# Designing an antibody Fv against a stress-response A/B barrel protein

The target is a stress-response A/B barrel domain-containing protein from Actinomycetes.

Target sequence: MLHHVIALRFHEGTTASDIQRMADGLLGLKDVIGTIRSMRMGRDLQIRPDNFEFASLIEFDDEAGYLEFRDHPAHQRVVRELIQPIMAERAGVVFLAP

Starting heavy and light chains, each numbered sequentially: VH: EVQLVQSGAEVKKPGESLKISCKGSGYTFTDYMIGWVRQMPGKGLEWMGIILIDDLIPRYSPSFQGQVTISADKSITTAYLQWSSLKASDTAMYYCARVVKRDMVFIYDLWGQGTLVTVSS VL: DIVMTQTPLSSPVTLGQPASISCRSSQSLLSGANKQQLSWLQQRPGQPPRLLIYEASKRFSGVPDRFSGSGAGTDFTLKISRVEAEDVGVYYCMQVWIQPYTFGGGTKVEIK

The predicted pose of the binder on its target:
Amino acid sequence: MLHHVIALRFHEGTTASDIQRMADGLLGLKDVIGTIRSMRMGRDLQIRPDNFEFASLIEFDDEAGYLEFRDHPAHQRVVRELIQPIMAERAGVVFLAP
Amino acid sequence: EVQLVQSGAEVKKPGESLKISCKGSGYTFTDYMIGWVRQMPGKGLEWMGIILIDDLIPRYSPSFQGQVTISADKSITTAYLQWSSLKASDTAMYYCARVVKRDMVFIYDLWGQGTLVTVSS
Amino acid sequence: DIVMTQTPLSSPVTLGQPASISCRSSQSLLSGANKQQLSWLQQRPGQPPRLLIYEASKRFSGVPDRFSGSGAGTDFTLKISRVEAEDVGVYYCMQVWIQPYTFGGGTKVEIK
Repeated sequence: MLHHVIALRFHEGTTASDIQRMADGLLGLKDVIGTIRSMRMGRDLQIRPDNFEFASLIEFDDEAGYLEFRDHPAHQRVVRELIQPIMAERAGVVFLAP
Repeated sequence: EVQLVQSGAEVKKPGESLKISCKGSGYTFTDYMIGWVRQMPGKGLEWMGIILIDDLIPRYSPSFQGQVTISADKSITTAYLQWSSLKASDTAMYYCARVVKRDMVFIYDLWGQGTLVTVSS
Repeated sequence: DIVMTQTPLSSPVTLGQPASISCRSSQSLLSGANKQQLSWLQQRPGQPPRLLIYEASKRFSGVPDRFSGSGAGTDFTLKISRVEAEDVGVYYCMQVWIQPYTFGGGTKVEIK
């Protein structure tokens, strides 16, 4: 199984409403992109001040499924319209595990 | 104006319950955290815990875990500190403070006026 | 828990003279993001605490420039260049690195 993990840090002044709109847009992709096997996401618990502020985990059967998601127009629209305006920093990992 | 206003002083007997409040105004309450600090008479400051307002998730100092409950109500922009059974040793001033992350540092940038709690038999 | 030790416990000062307050932590307050997780608070008599300095040396908005902070790692200093009557009170360092967050024991600044 392929695992796509993203962590985000937001611009100062980003609101909880902005983050919720982004999260809802990402969650909606499950209904549009058939290669998504599972999707989990959430805000950081703020235990440490140097943590990232949001994370998502998306699972696919294989690399082809991930590439279809990456290049899908619906995903690209979420990135452009809902993520990029509020995102200050991104860290990503793609890995294989059971 | 931006402020935290706490509920008034309390005089209680051991064994009684108590819930004190901290109302935030003049800012977006859900974008911040609220911390609670105890100051016993003539003593320094002690961190009791913190609540993430957006998620309503509290975290406690081990010294206060199980001794108090921290909660909030977003709809009235109010955080709470609560005891189910007060002890004489709970006699202290209790402060709430707004907490924000600025450039990867937590800062306690706004403080309530304090709530004096006196517990005596 | 990170233990915060302040010295002196009391600092009587002549008006217009400097005051210096030391704070030592039992472990480094430098985060993985290379930020010093140390704040200084002022508590005037009968008043709540007030933020003076964050990130060891950054003055909070509205704080007079006679207040300055310095230090790194485990050793930190708050200085008041010229003490005024309104500076009377107790000063606390506070680490905001590892929960439970902890305060120094306080330093009372008073006019002699």

All structures and binding changes here are computed predictions, not experimental observations.

## The heavy-chain loops

Q: Step 1 pairs heavy L52I and F106W. Heavy Leu52 rests against target Leu45 and Gln46, and heavy Phe106 against target Gln46, Arg48 and Pro49. What does reshaping both do?

A: The variant is predicted to bind worse than the start, which remains the reference (the best design so far). It has no reliable bound structure. A larger ring or a shifted branch may fit poorly, but neither edit is isolated.

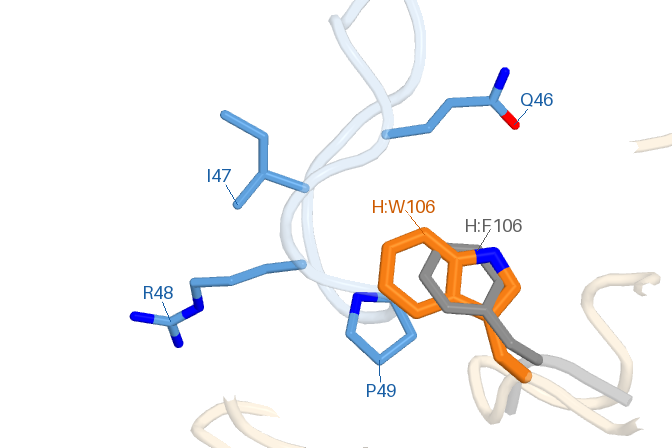
Heavy F106W, with the old side chain gray, the new one orange, and target Gln46, Ile47, Arg48 and Pro49 blue. In every panel, a dashed line is a polar contact in that particular model; the text goes by what most predictions agree on, which may be fewer bonds.

Q: Heavy Met104 lies against target Arg9 and Asp50. How does heavy M104N fare in step 2?

A: It is predicted to be harmless but no improvement, so the reference stays. The asparagine touches and hydrogen-bonds to target Arg9, perhaps making up for the lost contact with target Asp50.

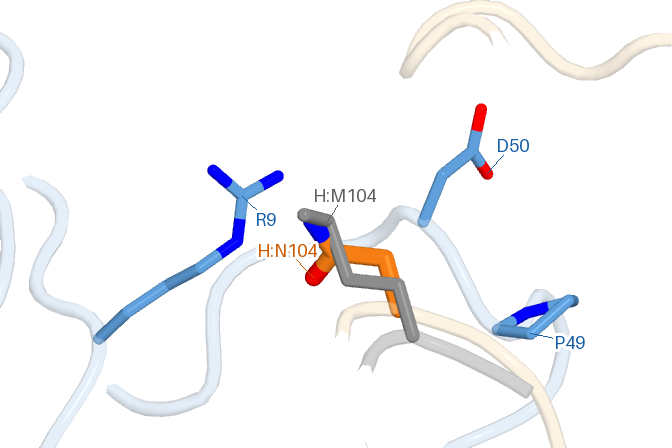
Heavy M104N beside target Arg9, Pro49 and Asp50.

Q: Step 3 makes heavy D31N and K101R. Heavy Asp31 hydrogen-bonds to the backbone of target Ala16. Heavy Lys101 forms a salt bridge with target Glu53 and bonds to the target backbone at Pro49 and Asn51, but sits near the like charge of target Arg9. What follows?

A: The pair is predicted to improve binding and enters the reference. Heavy Asn31 only grazes the target. Heavy Arg101 forms a salt bridge with target Asp44, lies along Gln46 and Pro49, and bonds to the backbone of Arg48 and Asn51. Arginine's broad, donor-rich tip plausibly suits this loop, though this step cannot divide the credit.

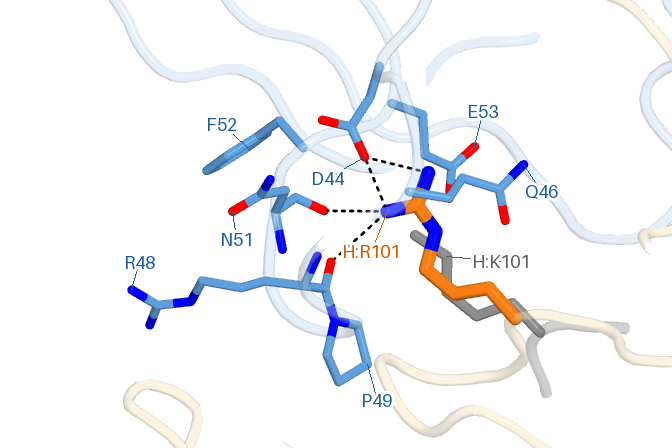
Heavy K101R among target Asp44, Gln46, Arg48, Pro49, Asn51 and Glu53.

## The light-chain edge of the site

Q: Light Gln99 only brushes target Ile47. What does light Q99E do in step 4?

A: It is expected to help, and it is kept. The glutamate's own contact stays marginal, while heavy Arg59 gains hydrogen bonds to the backbone of target Leu45 and Gln46, and heavy Leu52 leaves target Gln46. The benefit may be indirect, with the new charge helping to position heavy Arg59.

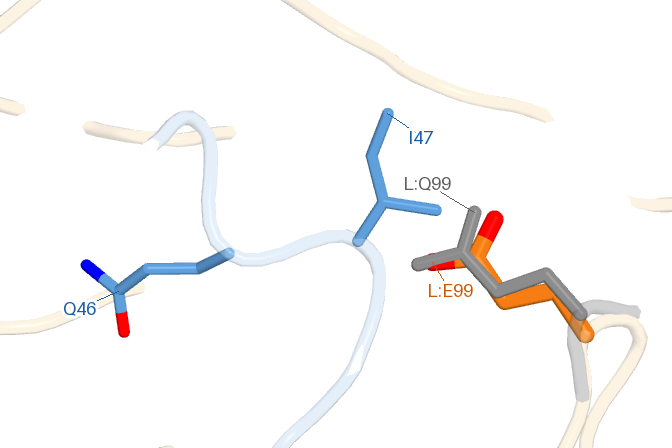
Light Q99E near target Gln46 and Ile47.

## Heavy CDR3 and the target loop

Q: Step 5 repeats heavy M104N, with the methionine still against target Arg9 and Asp50. Does the new background matter?

A: Predicted binding is again about level, and the edit is not kept. The asparagine bonds to target Arg9 and touches Asp50, but heavy Arg101 loses its backbone bond to target Arg48. These changes may cancel.

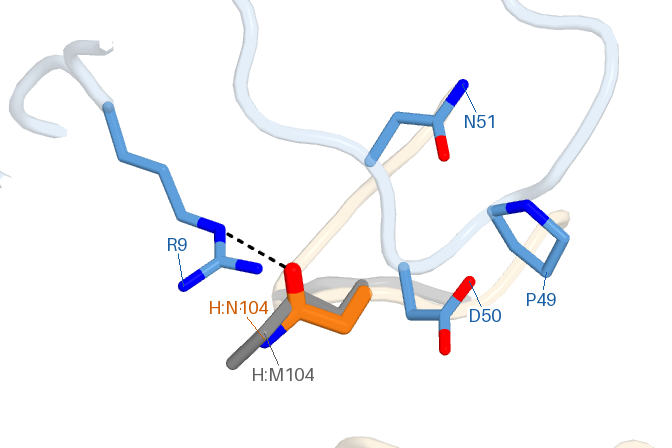
Heavy M104N with target Arg9, Pro49, Asp50 and Asn51.

Q: Step 6 replaces the same methionine with an aromatic residue, heavy M104F. How does that compare?

A: This edit is computed to be unfavorable and is dropped. The ring still meets target Arg9 and Asp50, so the contacts do not explain the loss. A rigid, bulky group may suit this charged patch poorly.

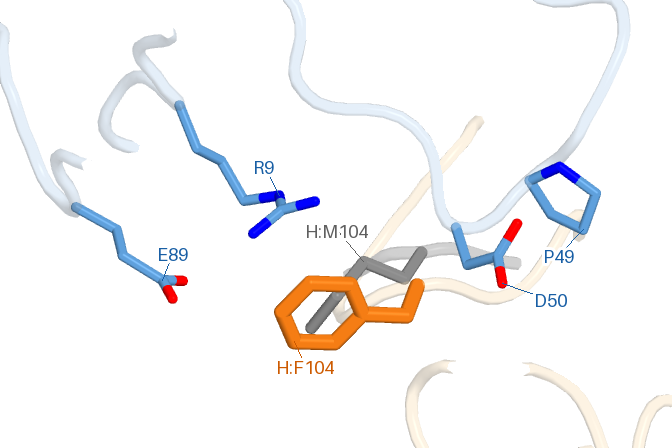
Heavy M104F with target Arg9, Pro49, Asp50 and Glu89.

Q: Step 7 combines heavy R101H and light E99W. The arginine engages target Asp44, Gln46, Arg48 and Pro49, while the glutamate skims target Ile47. What is the effect?

A: The variant is predicted to bind far worse, and the reference stands. Its placement is uncertain. Histidine, shorter and mostly neutral, probably cannot keep the salt bridge, but the tryptophan may also contribute.

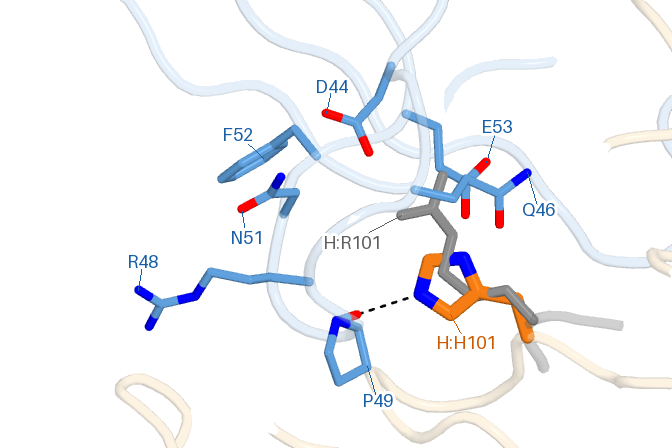
Heavy R101H among target Asp44, Gln46, Arg48 and Pro49.

Q: Step 8 changes only that arginine, with the same partners, through heavy R101I. What happens?

A: The edit is expected to hurt greatly and is discarded. No dependable complex emerges. Isoleucine's side chain offers neither charge nor hydrogen bonds, which suggests that hydrophobic contact alone is insufficient here.

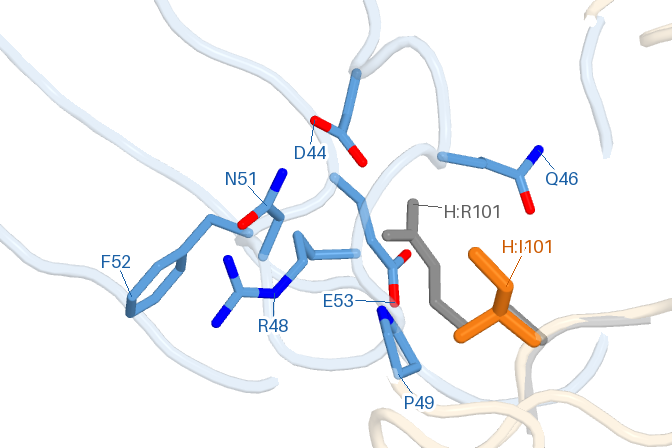
Heavy R101I, overlaid on the earlier design's pose, near target Asp44, Gln46, Arg48 and Pro49.

Q: Step 9 makes heavy P58A, R101K and M104G, plus light G32S. Heavy Pro58 has no lasting contact, heavy Arg101 pairs with target Asp44, and heavy Met104 touches target Arg9 and Asp50. The backbone of light Gly32 bonds to target Asp50. How does the set fare?

A: It is computed to be strongly unfavorable and is not kept. The lysine pairs with target Glu53 instead, the new glycine hardly reaches the target, and heavy Phe106 and light Gln37 lose contact with target Ile47 and Pro49, respectively. Light Ser32 adds a bond to target Asp50, apparently too little to compensate.

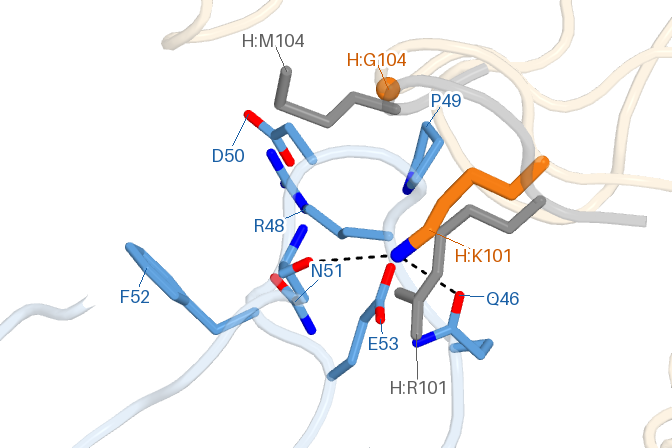
Heavy R101K and M104G with target Arg9, Gln46, Pro49, Asp50 and Glu53.

## Contacts across both chains

Q: Step 10 tries heavy R59V and R102W with light W97D and E99Y. Heavy Arg59 holds target Leu45 through Ile47, and heavy Arg102 pairs with target Glu12. Light Trp97 covers target Arg48 through Asp50, and light Glu99 grazes target Ile47. What results?

A: The set is predicted to impair binding severely, leaving the reference unchanged. New contacts cannot be assigned reliably. Removing a salt bridge, backbone bonds and an aromatic surface could each be costly.

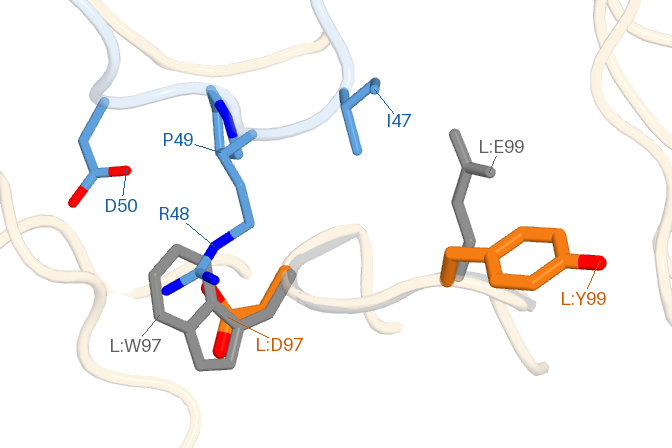
Light W97D and E99Y, overlaid on the earlier design's pose, beside target Ile47 through Asp50.

Q: Step 11 pairs heavy N31D and M104N. Heavy Asn31 has no stable partner, and heavy Met104 touches target Arg9 and Asp50. Which way does this go?

A: The pair is computed to be roughly neutral and is not adopted. Heavy Asp31 brushes target Ala16, and heavy Asn104 touches target Asp50. Since heavy M104N alone is also neutral, heavy position 31 seems to matter little, pointing to heavy K101R as the likely source of step 3's gain.

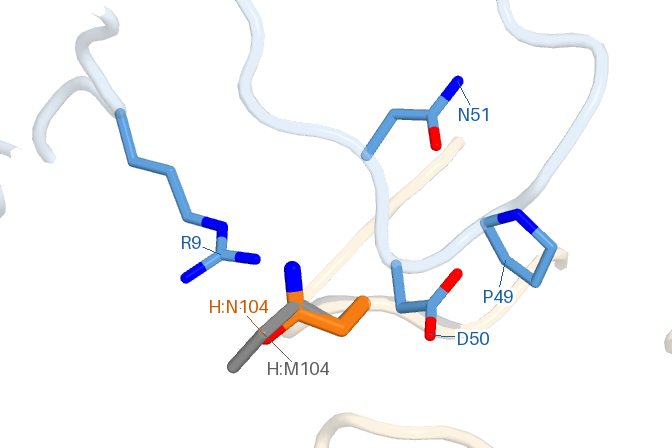
Heavy M104N near target Arg9, Pro49, Asp50 and Asn51.

Q: Step 12 combines heavy R101K and M104F with light G32S and F60Y. The arginine pairs with target Asp44, the methionine and glycine both meet target Asp50, and light Phe60 has no regular contact. What is the outcome?

A: These edits are predicted to be very harmful and are dropped. The bound arrangement is unresolved, but two suspects are familiar: heavy M104F from step 6, and the loss of heavy Arg101.

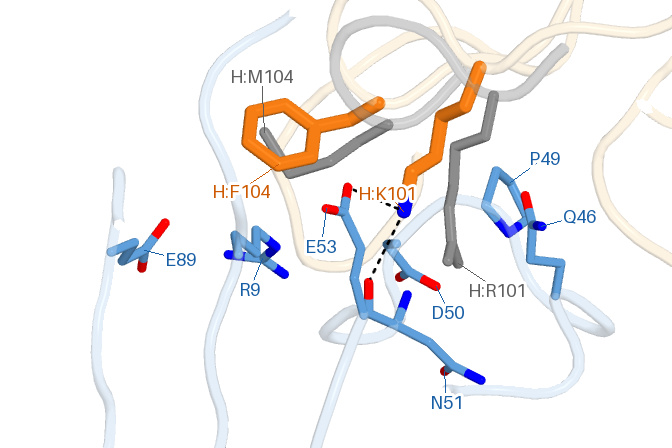
Heavy R101K and M104F with target Arg9, Gln46, Pro49, Asp50 and Glu53.

Q: Step 13 makes heavy R59F, R102K and V105A, plus light G32D. In that order, the old residues bond to the backbone of target Leu45 and Gln46, pair with target Glu12, skim target Pro49 and bond to target Asp50. How does the variant compare?

A: It is predicted to bind far worse and is set aside, with no trustworthy structure to inspect. Phenylalanine cannot supply arginine's hydrogen bonds, and the new aspartate may repel target Asp50.

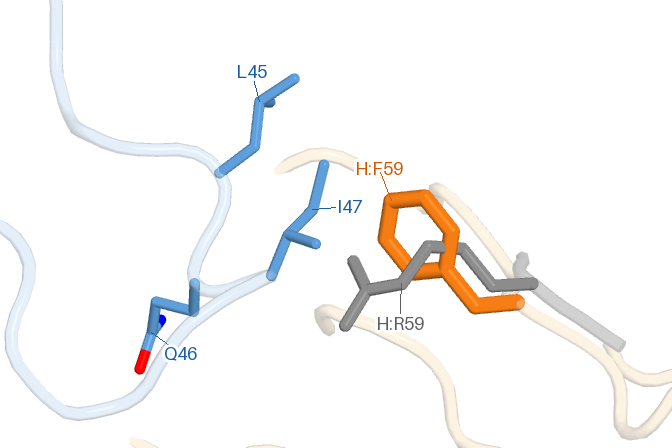
Heavy R59F beside target Leu45, Gln46 and Ile47.

## The flanks of the site

Q: Step 14 brings heavy D54E, D103R and M104N, plus light Y101H. Heavy Asp54 forms a salt bridge with target Arg43, heavy Asp103 has no consistent partner, and heavy Met104 touches target Arg9 and Asp50. Light Tyr101 grazes target Ile47. What do they do together?

A: They are computed to be favorable, and all enter the reference. Heavy Arg103 forms a salt bridge with target Glu12, heavy Asn104 touches target Asp50, and light Ile98 gains contact with target Arg48. Heavy Glu54 only skims target Ala16 and Arg43, and light His101 has no lasting contact. Replacing a negative charge with a positive one near target Glu12 is a plausible cause, though it is not tested alone.

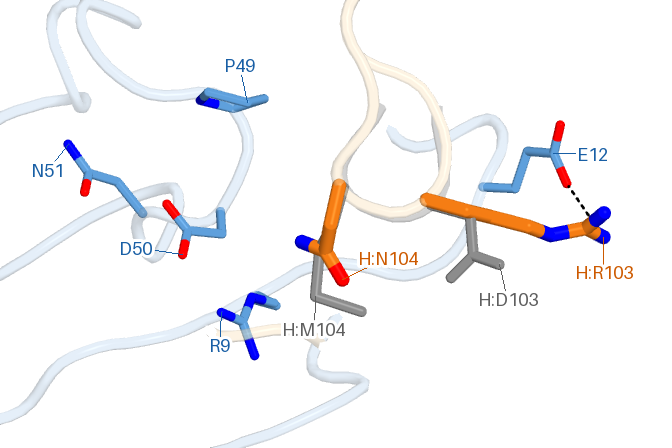
Heavy M104N and D103R with target Arg9, Glu12 and Asp50.

Q: Step 15 tries heavy L52Q, R103N and F106Q with light S31H. The leucine meets target Leu45 and Gln46, the arginine pairs with target Glu12, the phenylalanine spans target Gln46 through Pro49, and the serine touches target Asp50. What follows?

A: The combination is expected to hurt badly and is rejected. Its position on the target is uncertain. It probably gives up both hydrophobic packing and a salt bridge.

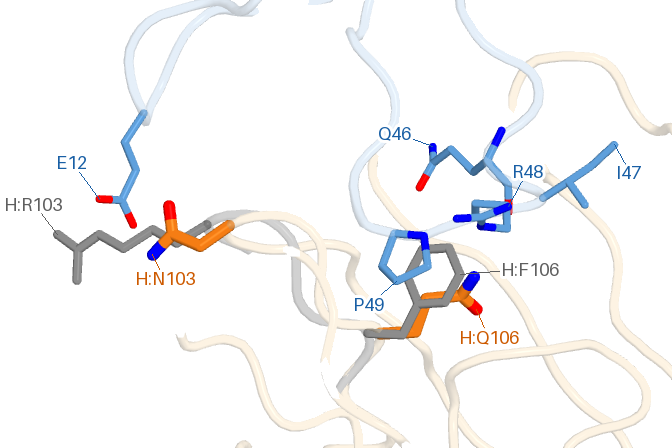
Heavy F106Q and R103N, overlaid on the earlier design's pose, with target Glu12 and Gln46 through Pro49.

Q: Step 16 pairs heavy N31D and D55E. The asparagine has no stable contact, and the aspartate just reaches target Leu45. What is their effect?

A: The pair is predicted to be helpful and is kept. Neither position changes its own contacts, so these do not explain the gain. Elsewhere, light Trp97 trades packing against target Arg48 and Asp50 for a hydrogen bond to Asp50, which heavy Asn104 stops touching.

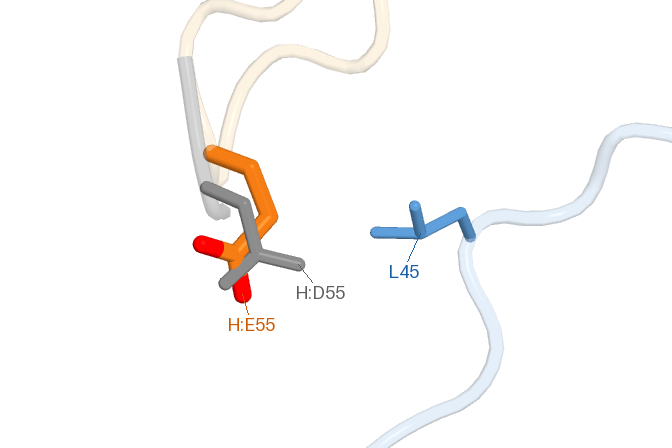
Heavy D55E beside target Leu45.

Q: Step 17 makes heavy I57K and R59F with light S31Y and I98Y. Heavy Ile57 brushes target Leu45, and heavy Arg59 bonds to the target backbone at Leu45 and Gln46. Light Ser31 and Ile98 touch target Asp50 and Arg48, respectively. How does this set fare?

A: It is predicted to impair binding greatly, so the reference holds. No reliable bound structure results. The added rings may crowd the target loop, and the hydrogen-bonding side chain of heavy Arg59 is again removed.

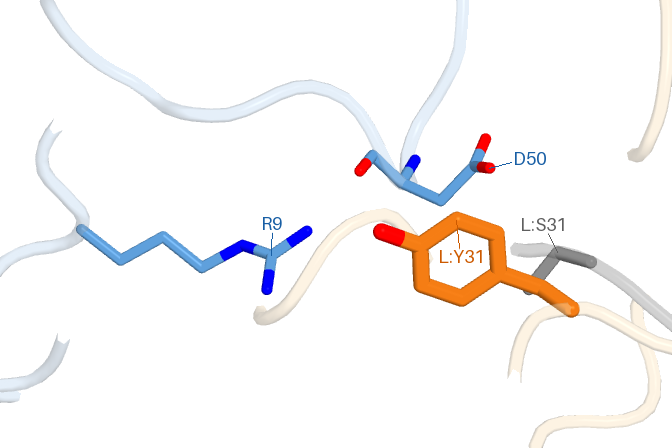
Light S31Y, overlaid on the earlier design's pose, near target Arg9 and Asp50.

## The whole interface

The best design is the reference from step 16, predicted to bind far better than the start, with a confidently modelled interface. It carries heavy D54E, D55E, K101R, D103R and M104N, and light Q99E and Y101H. Heavy position 31 is back to aspartate.

Final sequences: VH: EVQLVQSGAEVKKPGESLKISCKGSGYTFTDYMIGWVRQMPGKGLEWMGIILIEELIPRYSPSFQGQVTISADKSITTAYLQWSSLKASDTAMYYCARVVRRRNVFIYDLWGQGTLVTVSS VL: DIVMTQTPLSSPVTLGQPASISCRSSQSLLSGANKQQLSWLQQRPGQPPRLLIYEASKRFSGVPDRFSGSGAGTDFTLKISRVEAEDVGVYYCMQVWIEPHTFGGGTKVEIK

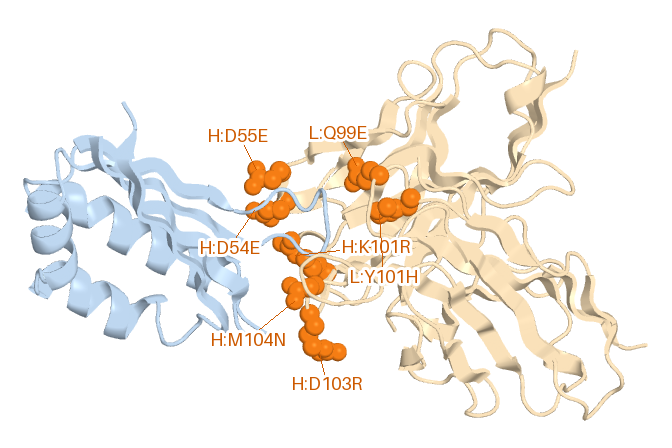
The final complex, with the target pale blue, the binder pale orange and side chains that differ from the start as orange spheres.

The predictions favor a binder that grips the target loop from Asp44 to Asp50 with both polar bonds and close packing. The clearest preference is arginine at heavy 101, paired with target Asp44. They also favor designs with heavy Arg59 bonding to the loop's backbone, glutamate at light 99, and heavy Arg102 and Arg103 facing target Glu12.

The modelled packing comes from aromatic heavy Phe106 and light Trp97, supported by heavy Met33 and Leu52 and light Gln37 and Ile98. Small residues at light 31 and 32 sit against target Asp50, and heavy 104 accepts methionine or asparagine beside target Arg9.

The predictions argue most directly against isoleucine at heavy 101 and phenylalanine at heavy 104. They also disfavor replacing heavy Arg59, heavy Phe106 or light Trp97, or enlarging light 31 and 32, although that evidence comes only from combined edits.